The surface we are looking at belongs to a chalcone isomerase domain-containing protein from Pseudomonadaceae. The binder covers a hydrophobic loop and its flanking strands, charged side chains on nearby helices, and a proline-rich stretch.

Here is the target: MKPLALFMTLILALPATASPSSLTLFGEGTASYLLVRVYDARLYAPAQTPVDRLLDQHTPRRLSLEYRVAIDRADIETAAWRTLERQHDSTRLAALRPAIDQLHGAMQSVQPGDRYLLEYQGDGTLELYFNEQPVIRLQNPELAEVYFGIWLGEPPLSPRLRAQLIGRR

And here is the starting minibinder, 71 residues long: MKIKLTIEQGEKLAKELVKETKKFGHTLEEAKKNSKELAFSLLEGEYGNPSVFSDENVDLVEKIYLEILNQ

A model of the two together, with the target as the first chain:
């Protein structure tokens, strides 16, 4: 079988490294549903990024969510899929489904105070953190465009939250 | 695109609103007091498109919601 304990040492530690340009707070708001505040959201991007470039494959960006209520993972996934299905045709979503399922499979239910951080490096690298711990890393610039589009695309998950995330420019 | 809800669609949404507002801990009194804002929020969550949660559609869902709550 393959001799190669040697292979282990090589794989581990190649940081792709490109330091992204520094990200600054672009906008922030609170997601509400049925008059319950669900989470606080903060969008970070390079200073002076035009709004119409926020989903560009070369634009690094970070979205942090700090939850105020308990939400089951299944409900997080349902809200995401409902939004994605309104934004994209079924052919595009079918092509992305394996990657979306990987991302969702790395998620867990949240309690008040839990934090998700979604980060796109601008080079195809999409990472999800839960309470500052990395839980998945994917190389998929199209997924990064599509998934950030839940908050920033048209029609978004919440038009009010989108306006708060981008409207202070 | 502008969407106008049918009465049947409004009834289905109002029944869902009753279920969802109970799930999220609203009392009967809070639900009646905040009925318009709750109907708006349900439609925003279901559709995410401002043209769908127009005043006409929100008013339809709210009206049926209040009818159910007052039974």
């Amino acid at each position: 079988m393959k001799p190669l304990a040697l292979f282990m040492t090589l794989i581990l530690a190649l940081p792709a490294t490109a330091s992204p340009s520094s990200l600054t707070l672009f906008g922030e708001g609170t997601a509400s549903y049925l008059l319950v505040r669900v989470y606080d959201a903060r969008l970070y991007a390079p200073a002076q990024t035009p709004v119409d470039r926020l989903l560009d494959q070369h634009t690094p960006r970070r979205l942090s969510l700090e939850y105020r209520v308990a939400i089951d993972r299944a409900d997080i996934e349902t809200a995401a899929w409902r939004t994605l299905e309104r934004q994209h045709d079924s052919t595009r979503l079918a092509a992305l489904r394996p990657a979306i399922d990987q991302l969702h499979g790395a998620m867990q239910s949240v309690q008040p105070g839990d934090r998700y951080l979604l980060e796109y490096q601008g080079d195809g690298t999409l990472e999800l953190y839960f309470n500052e711990q990395p839980v998945i890393r994917l190389q998929n610039p199209e997924l990064a465009e599509v998934y950030f589009g839940i908050w920033l695309g048209e029609p978004p998950l919440s038009p009010r939250l989108r306006a708060q995330l981008i409207g202070r420019r | 695109m502008k969407i106008k809800l049918t009465i049947e669609q409004g009834e289905k949404l109002a029944k869902e609103l009753v279920k969802e507002t109970k799930k999220f801990g609203h009392t009967l009194e809070e639900a009646k007091k905040n009925s318009k804002e709750l109907a708006f929020s349900l439609l925003e969550g279901e559709y995410g498109n401002p043209s769908v949660f127009s005043d006409e559609n929100v008013d339809l869902v709210e009206k049926i919601y209040l009818e159910i709550l007052n039974q």

Binder helices 1 and 2 meet the target's hydrophobic patch, Tyr33, Leu34, Leu35 and Val36, and make polar contacts with its Asp75, Arg82 and Arg86. Every structure and outcome is computed, so each verdict comes from prediction rather than experiment. Each candidate modifies the working design, the best so far, and its substitutions stay only if it does better.

We begin with S41A and E44P, which are predicted to weaken binding sharply. Binder Ser41 hydrogen-bonds to the backbone of target Leu34, while Glu44 rests on target Pro159. No reliable pose emerges, but alanine lacks the hydroxyl, and proline probably disturbs helix 2.

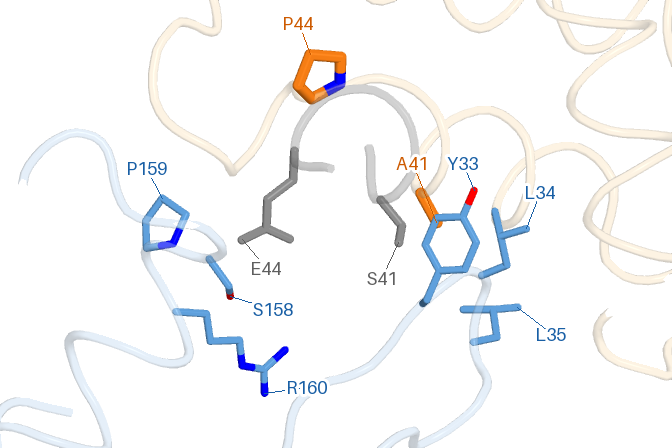
S41A and E44P near target Leu34 and Pro159, with old side chains gray, new ones orange and target residues blue. Dashes in these pictures mark polar contacts in a single prediction; the text counts only contacts that most of the models share.

L38V with L42V is predicted to destabilize the complex greatly. Binder Leu38 lies against target Leu34 and Leu35, and Leu42 grazes the patch. Valine is shorter and less suited to helices, which may explain why this candidate cannot be placed confidently.

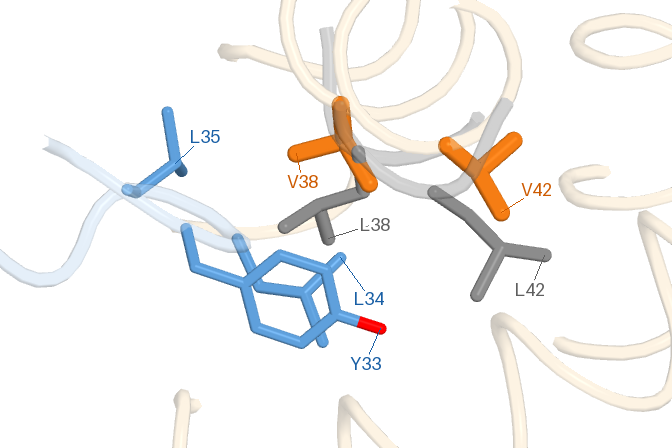
L38V and L42V beside target Tyr33, Leu34 and Leu35.

On helix 1, L17A and F24L are predicted to weaken binding severely. Binder Phe24 covers target Tyr33, Leu34 and Val36, and Leu17 brushes target Leu34. The new contacts are uncertain, though both substitutions remove hydrophobic surface.

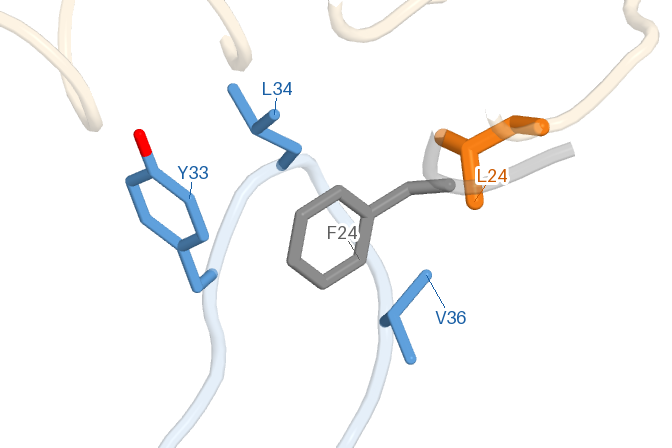
F24L laid onto the earlier pose, with target Tyr33, Leu34 and Val36.

For E37H with P50L, the prediction is a much less stable complex. Binder Glu37 leans on target Leu35, whereas Pro50, in a binder loop, has no lasting contact. Without a dependable pose, we cannot tell altered packing from an altered loop.

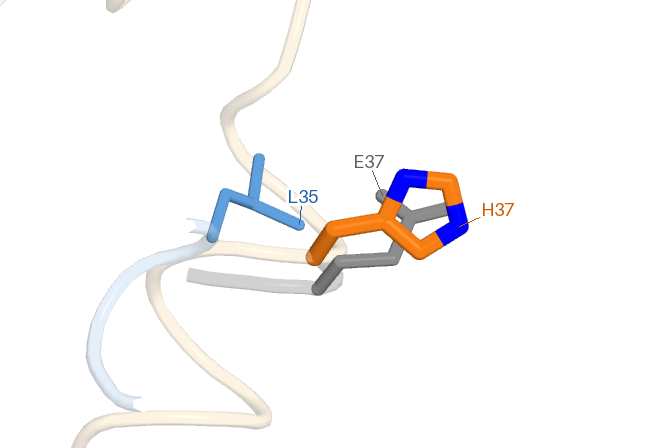
E37H next to target Leu35.

E37L and E44R are predicted to weaken binding. The original glutamates touch target Leu35 and Pro159, respectively. The new arrangement is unresolved, but arginine might be repelled by nearby target Arg160.

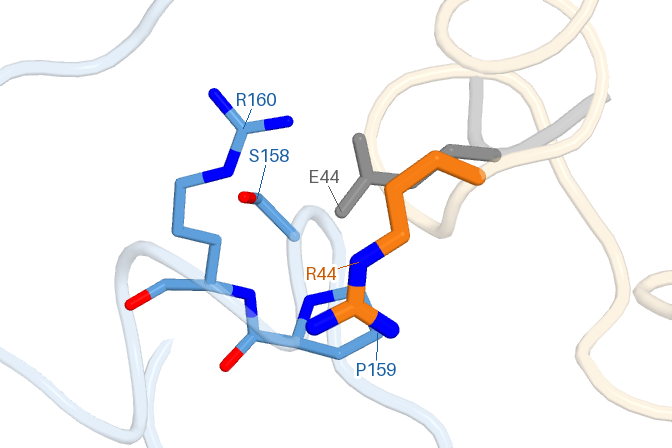
E44R laid onto the earlier pose, near target Pro159 and Arg160.

Now take E20F and L38A, predicted to destabilize the complex substantially. Binder Glu20 only skims target Tyr33 and Leu34. No clear pose results, and phenylalanine there apparently cannot compensate for the packing that alanine would give up at 38.

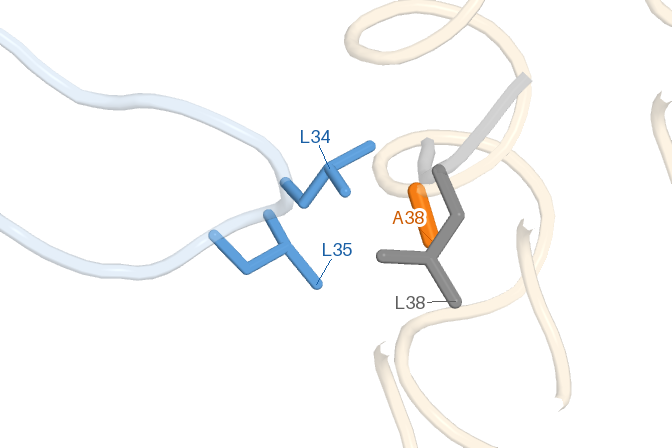
L38A facing target Leu34 and Leu35.

Pairing E20Y with F40Y is predicted to weaken binding. Binder Glu20 sits at the patch's edge, and Phe40 has no consistent target partner. A ring may be too bulky at 20, although the pose is too uncertain to tell.

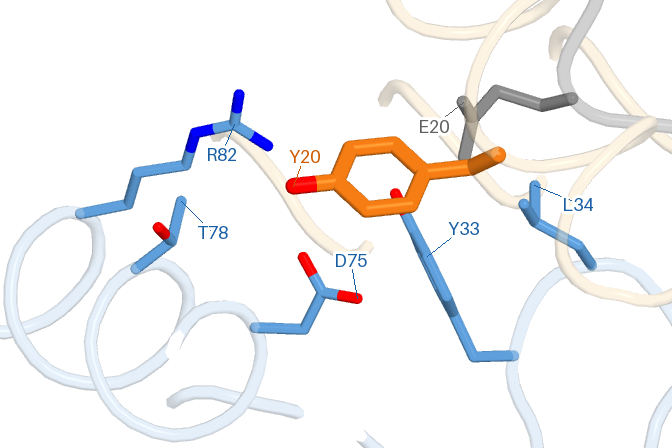
E20Y among target Tyr33, Leu34, Asp75 and Arg82.

With F24Y and H26R, predicted binding becomes far weaker. Tyrosine adds a hydroxyl where binder Phe24 meets the hydrophobic patch, and arginine replaces the binder's loop residue His26, which hydrogen-bonds to the backbone of target Leu34. Either could account for the lack of a convincing pose.

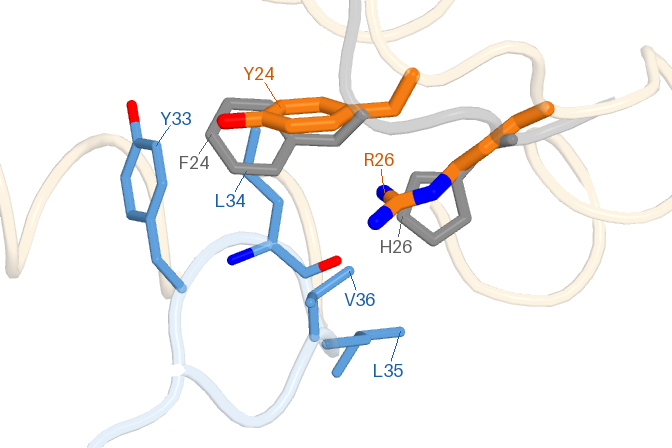
F24Y and H26R laid onto the earlier pose, beside target Tyr33 through Val36.

T21Y and G48E are predicted to destabilize the complex markedly. Binder Thr21 just reaches target Leu34, and Gly48, in a binder loop, skirts target Arg86 and the prolines. We get no trustworthy structure, but both sites may lack room for larger side chains.

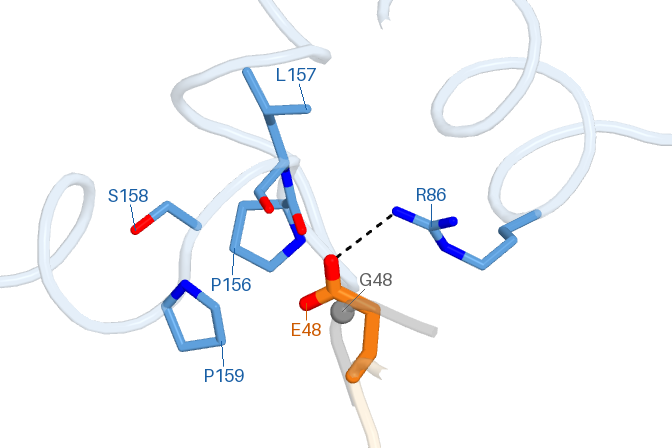
G48E near target Arg86, Pro156 and Pro159.

Next come K23M and L38I, predicted to weaken binding greatly. Methionine cannot keep binder Lys23's salt bridge to target Asp75, and isoleucine's branching may fit target Leu34 and Leu35 poorly. The new contacts remain undetermined.

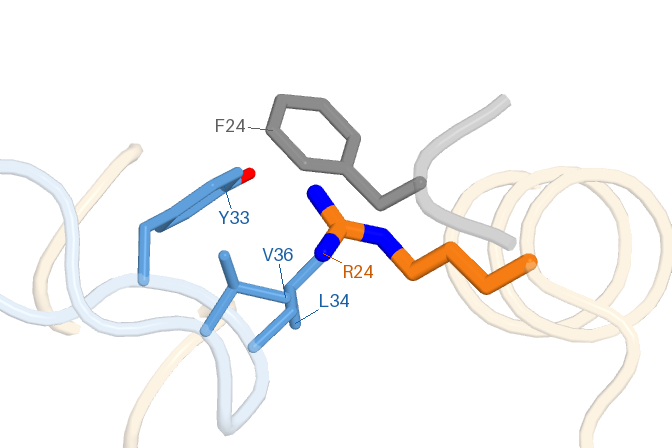
L38I alongside target Leu34 and Leu35.

F24E together with Y47E is predicted to destabilize the complex severely. Replacing binder Phe24 would put a charge against the hydrophobic patch, a likely cost. Binder Tyr47 bonds to target Arg86 through its backbone, so its part is harder to judge, especially with no settled pose.

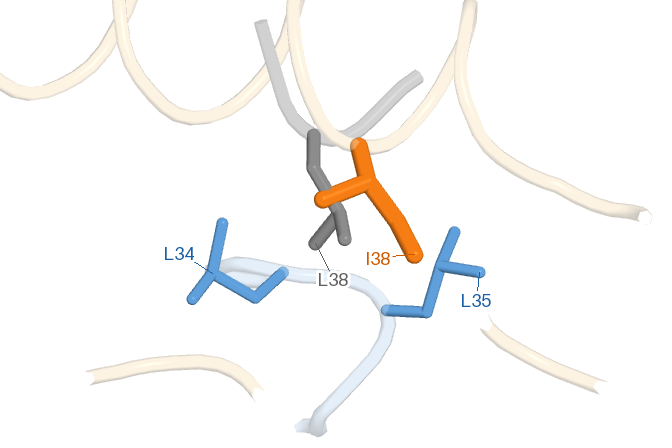

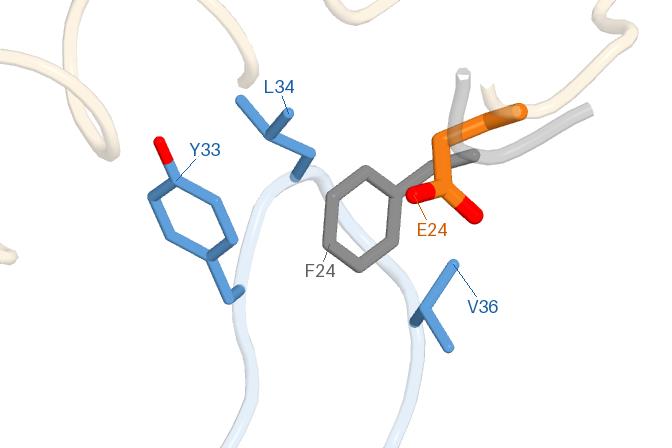

F24E laid onto the earlier pose, with target Tyr33, Leu34 and Val36.

E20D and L38F are predicted to strengthen binding, and both enter the working design. The shorter Asp20 now rests against target Tyr33 and hydrogen-bonds to it, while Phe38 offers target Leu34 and Leu35 a broad aromatic face. Elsewhere, binder Leu17 settles onto target Leu34, and target Arg160 gains a salt bridge from binder Glu37 and packing from binder Phe40. This suggests a closer overall fit, though neither substitution can claim it alone.

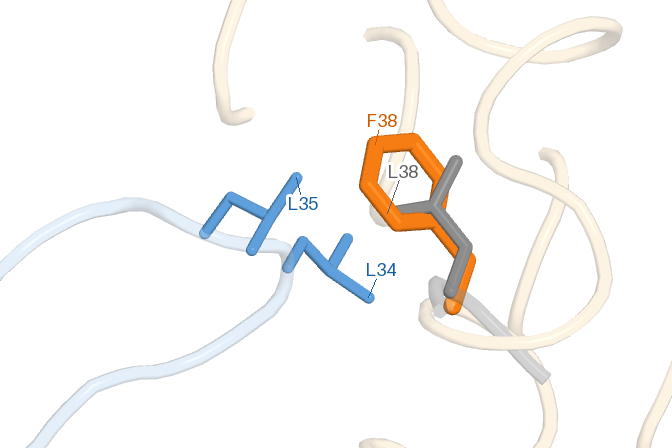
L38F with target Leu34 and Leu35.

F24M and E46F are predicted to stabilize the complex, and we keep both. In the working design, Phe24 packs against only target Tyr33 and Val36; Met24 also reaches target Leu34, perhaps because it is flexible. Binder Phe46 gives up glutamate's salt bridge to target Arg82 but still lies against that residue and keeps its backbone bond to target Arg86. The candidate gains even though binder Glu37, Phe40 and Glu44 lose their contacts with target Arg160.

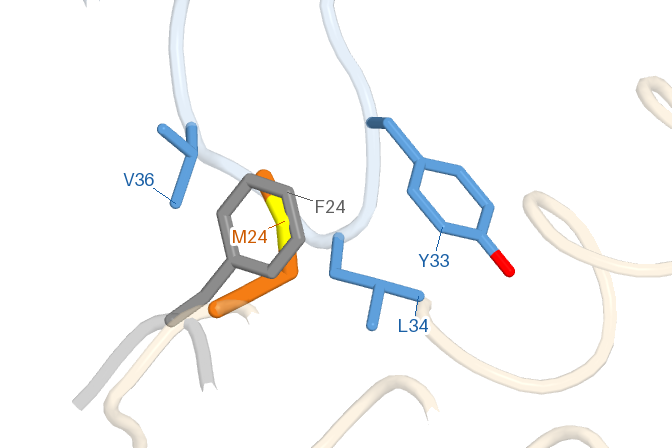
F24M against target Tyr33, Leu34 and Val36.

The combination of E44I and G48V is predicted to weaken binding sharply. Binder Val48 now presses on target Arg86 and Pro155, but Ile44 loses the contact with target Pro159, and binder Ser41 stops packing against target Leu34. Added bulk in the loop may be levering helix 2 out of place.

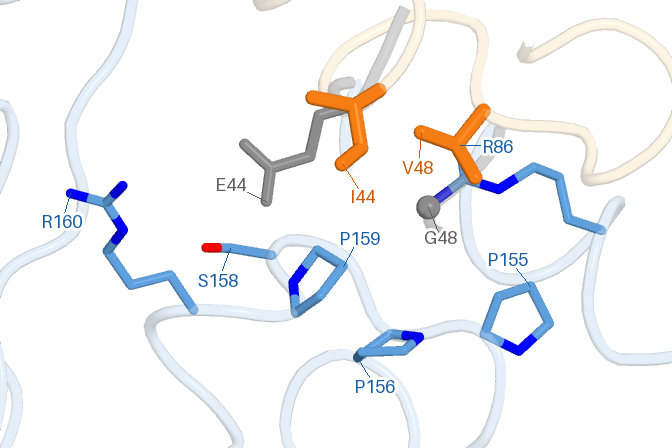
G48V and E44I near target Arg86, Pro155 and Pro159.

E37Y with S41W gives a far less stable predicted complex. Binder Glu37 touches target Leu35, while Ser41 nestles against target Tyr33 and Leu34, bonding to the latter's backbone. Tryptophan probably cannot fit there, and no credible pose appears.

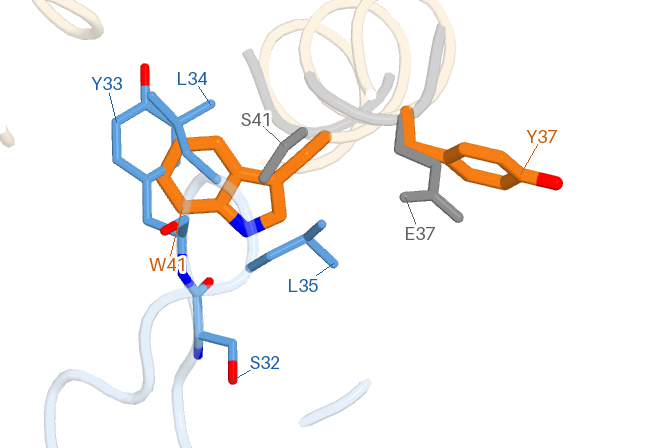
S41W and E37Y laid onto the earlier pose, by target Tyr33, Leu34 and Leu35.

L17K and N34R are predicted to weaken binding drastically. Binder Leu17 and Asn34 rest on target Leu34 and Leu35, respectively. The candidate's placement is uncertain, but long, charged side chains are plausibly poor partners for those leucines.

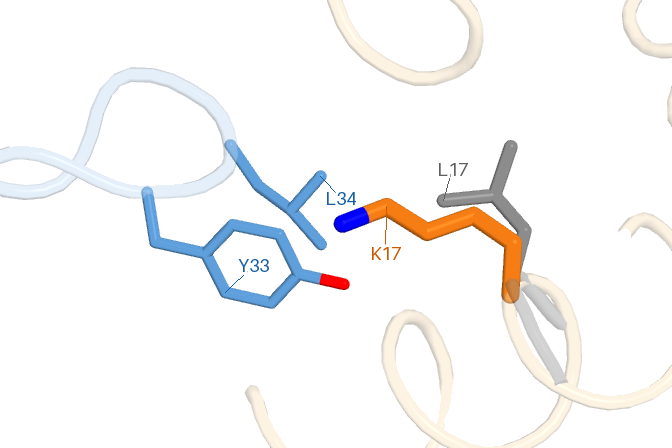
L17K laid onto the earlier pose, near target Tyr33 and Leu34.

G45A and N57D are predicted to stabilize the complex, so they join the working design. Binder Ala45 keeps glycine's backbone bond to target Arg86 and adds a methyl group against target Tyr33; alanine also favors a helix. Position 57, on binder helix 3, has no persistent target contact before or after. Ala45 is therefore the likelier cause, though it is never tested alone.

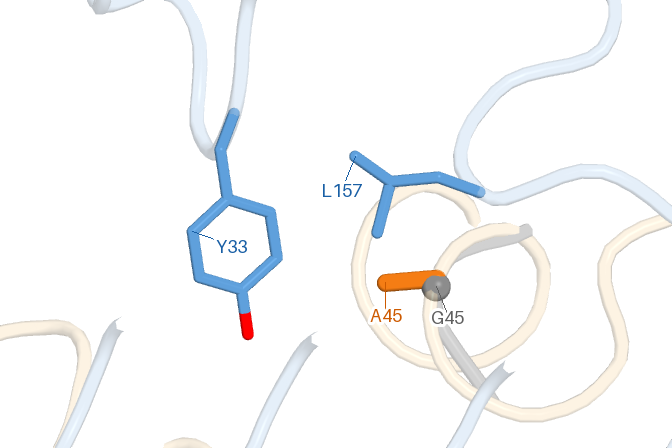
G45A with target Tyr33 and Leu157.

S41D and Y47D are predicted to weaken binding greatly. Binder Asp41 retains the contact with target Tyr33 and the bond to target Leu34's backbone, but stops packing against that leucine. Binder Asp47 loses the backbone bond to target Arg86, suggesting that tyrosine helps position the end of helix 2.

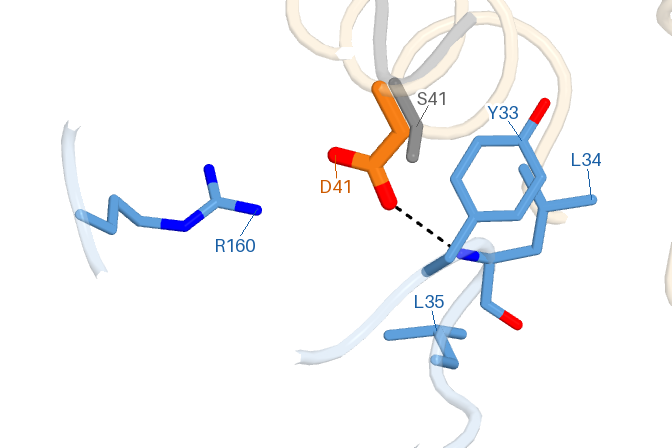
S41D beside target Tyr33, Leu34, Leu35 and Arg160.

The best design thus carries E20D, F24M, L38F, G45A, E46F and N57D. Its interface is modelled with confidence, and it is predicted to bind far more strongly than the start.

Here is its sequence: MKIKLTIEQGEKLAKELVKDTKKMGHTLEEAKKNSKEFAFSLLEAFYGNPSVFSDEDVDLVEKIYLEILNQ

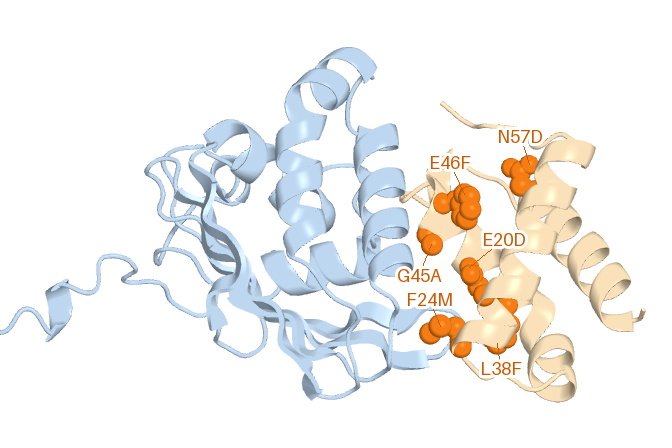
The whole final complex, target pale blue and binder pale orange, with substituted side chains as orange spheres.

So what does this target want? Bearing in mind that substitutions always come in pairs here, the predictions favor fitted hydrophobic cover for its Tyr33 through Val36, from binder Leu17, Met24, Phe38 and Ala45. Compact polar side chains supply the hydrogen bonds: binder Asp20 to target Tyr33, and binder His26 and Ser41 to target Leu34's backbone. Around that center, binder Lys23 pairs with target Asp75, Phe46 lies on target Arg82, and the backbone of binder residues 45 to 47 holds target Arg86.

The predictions also favor keeping binder Asn34 and Glu37 against target Leu35, and Glu44 against target Pro159. On the binder, they argue against charge at 17, 24 or 47, small or beta-branched residues at 38, rings at 20, and extra bulk at 41 or 48.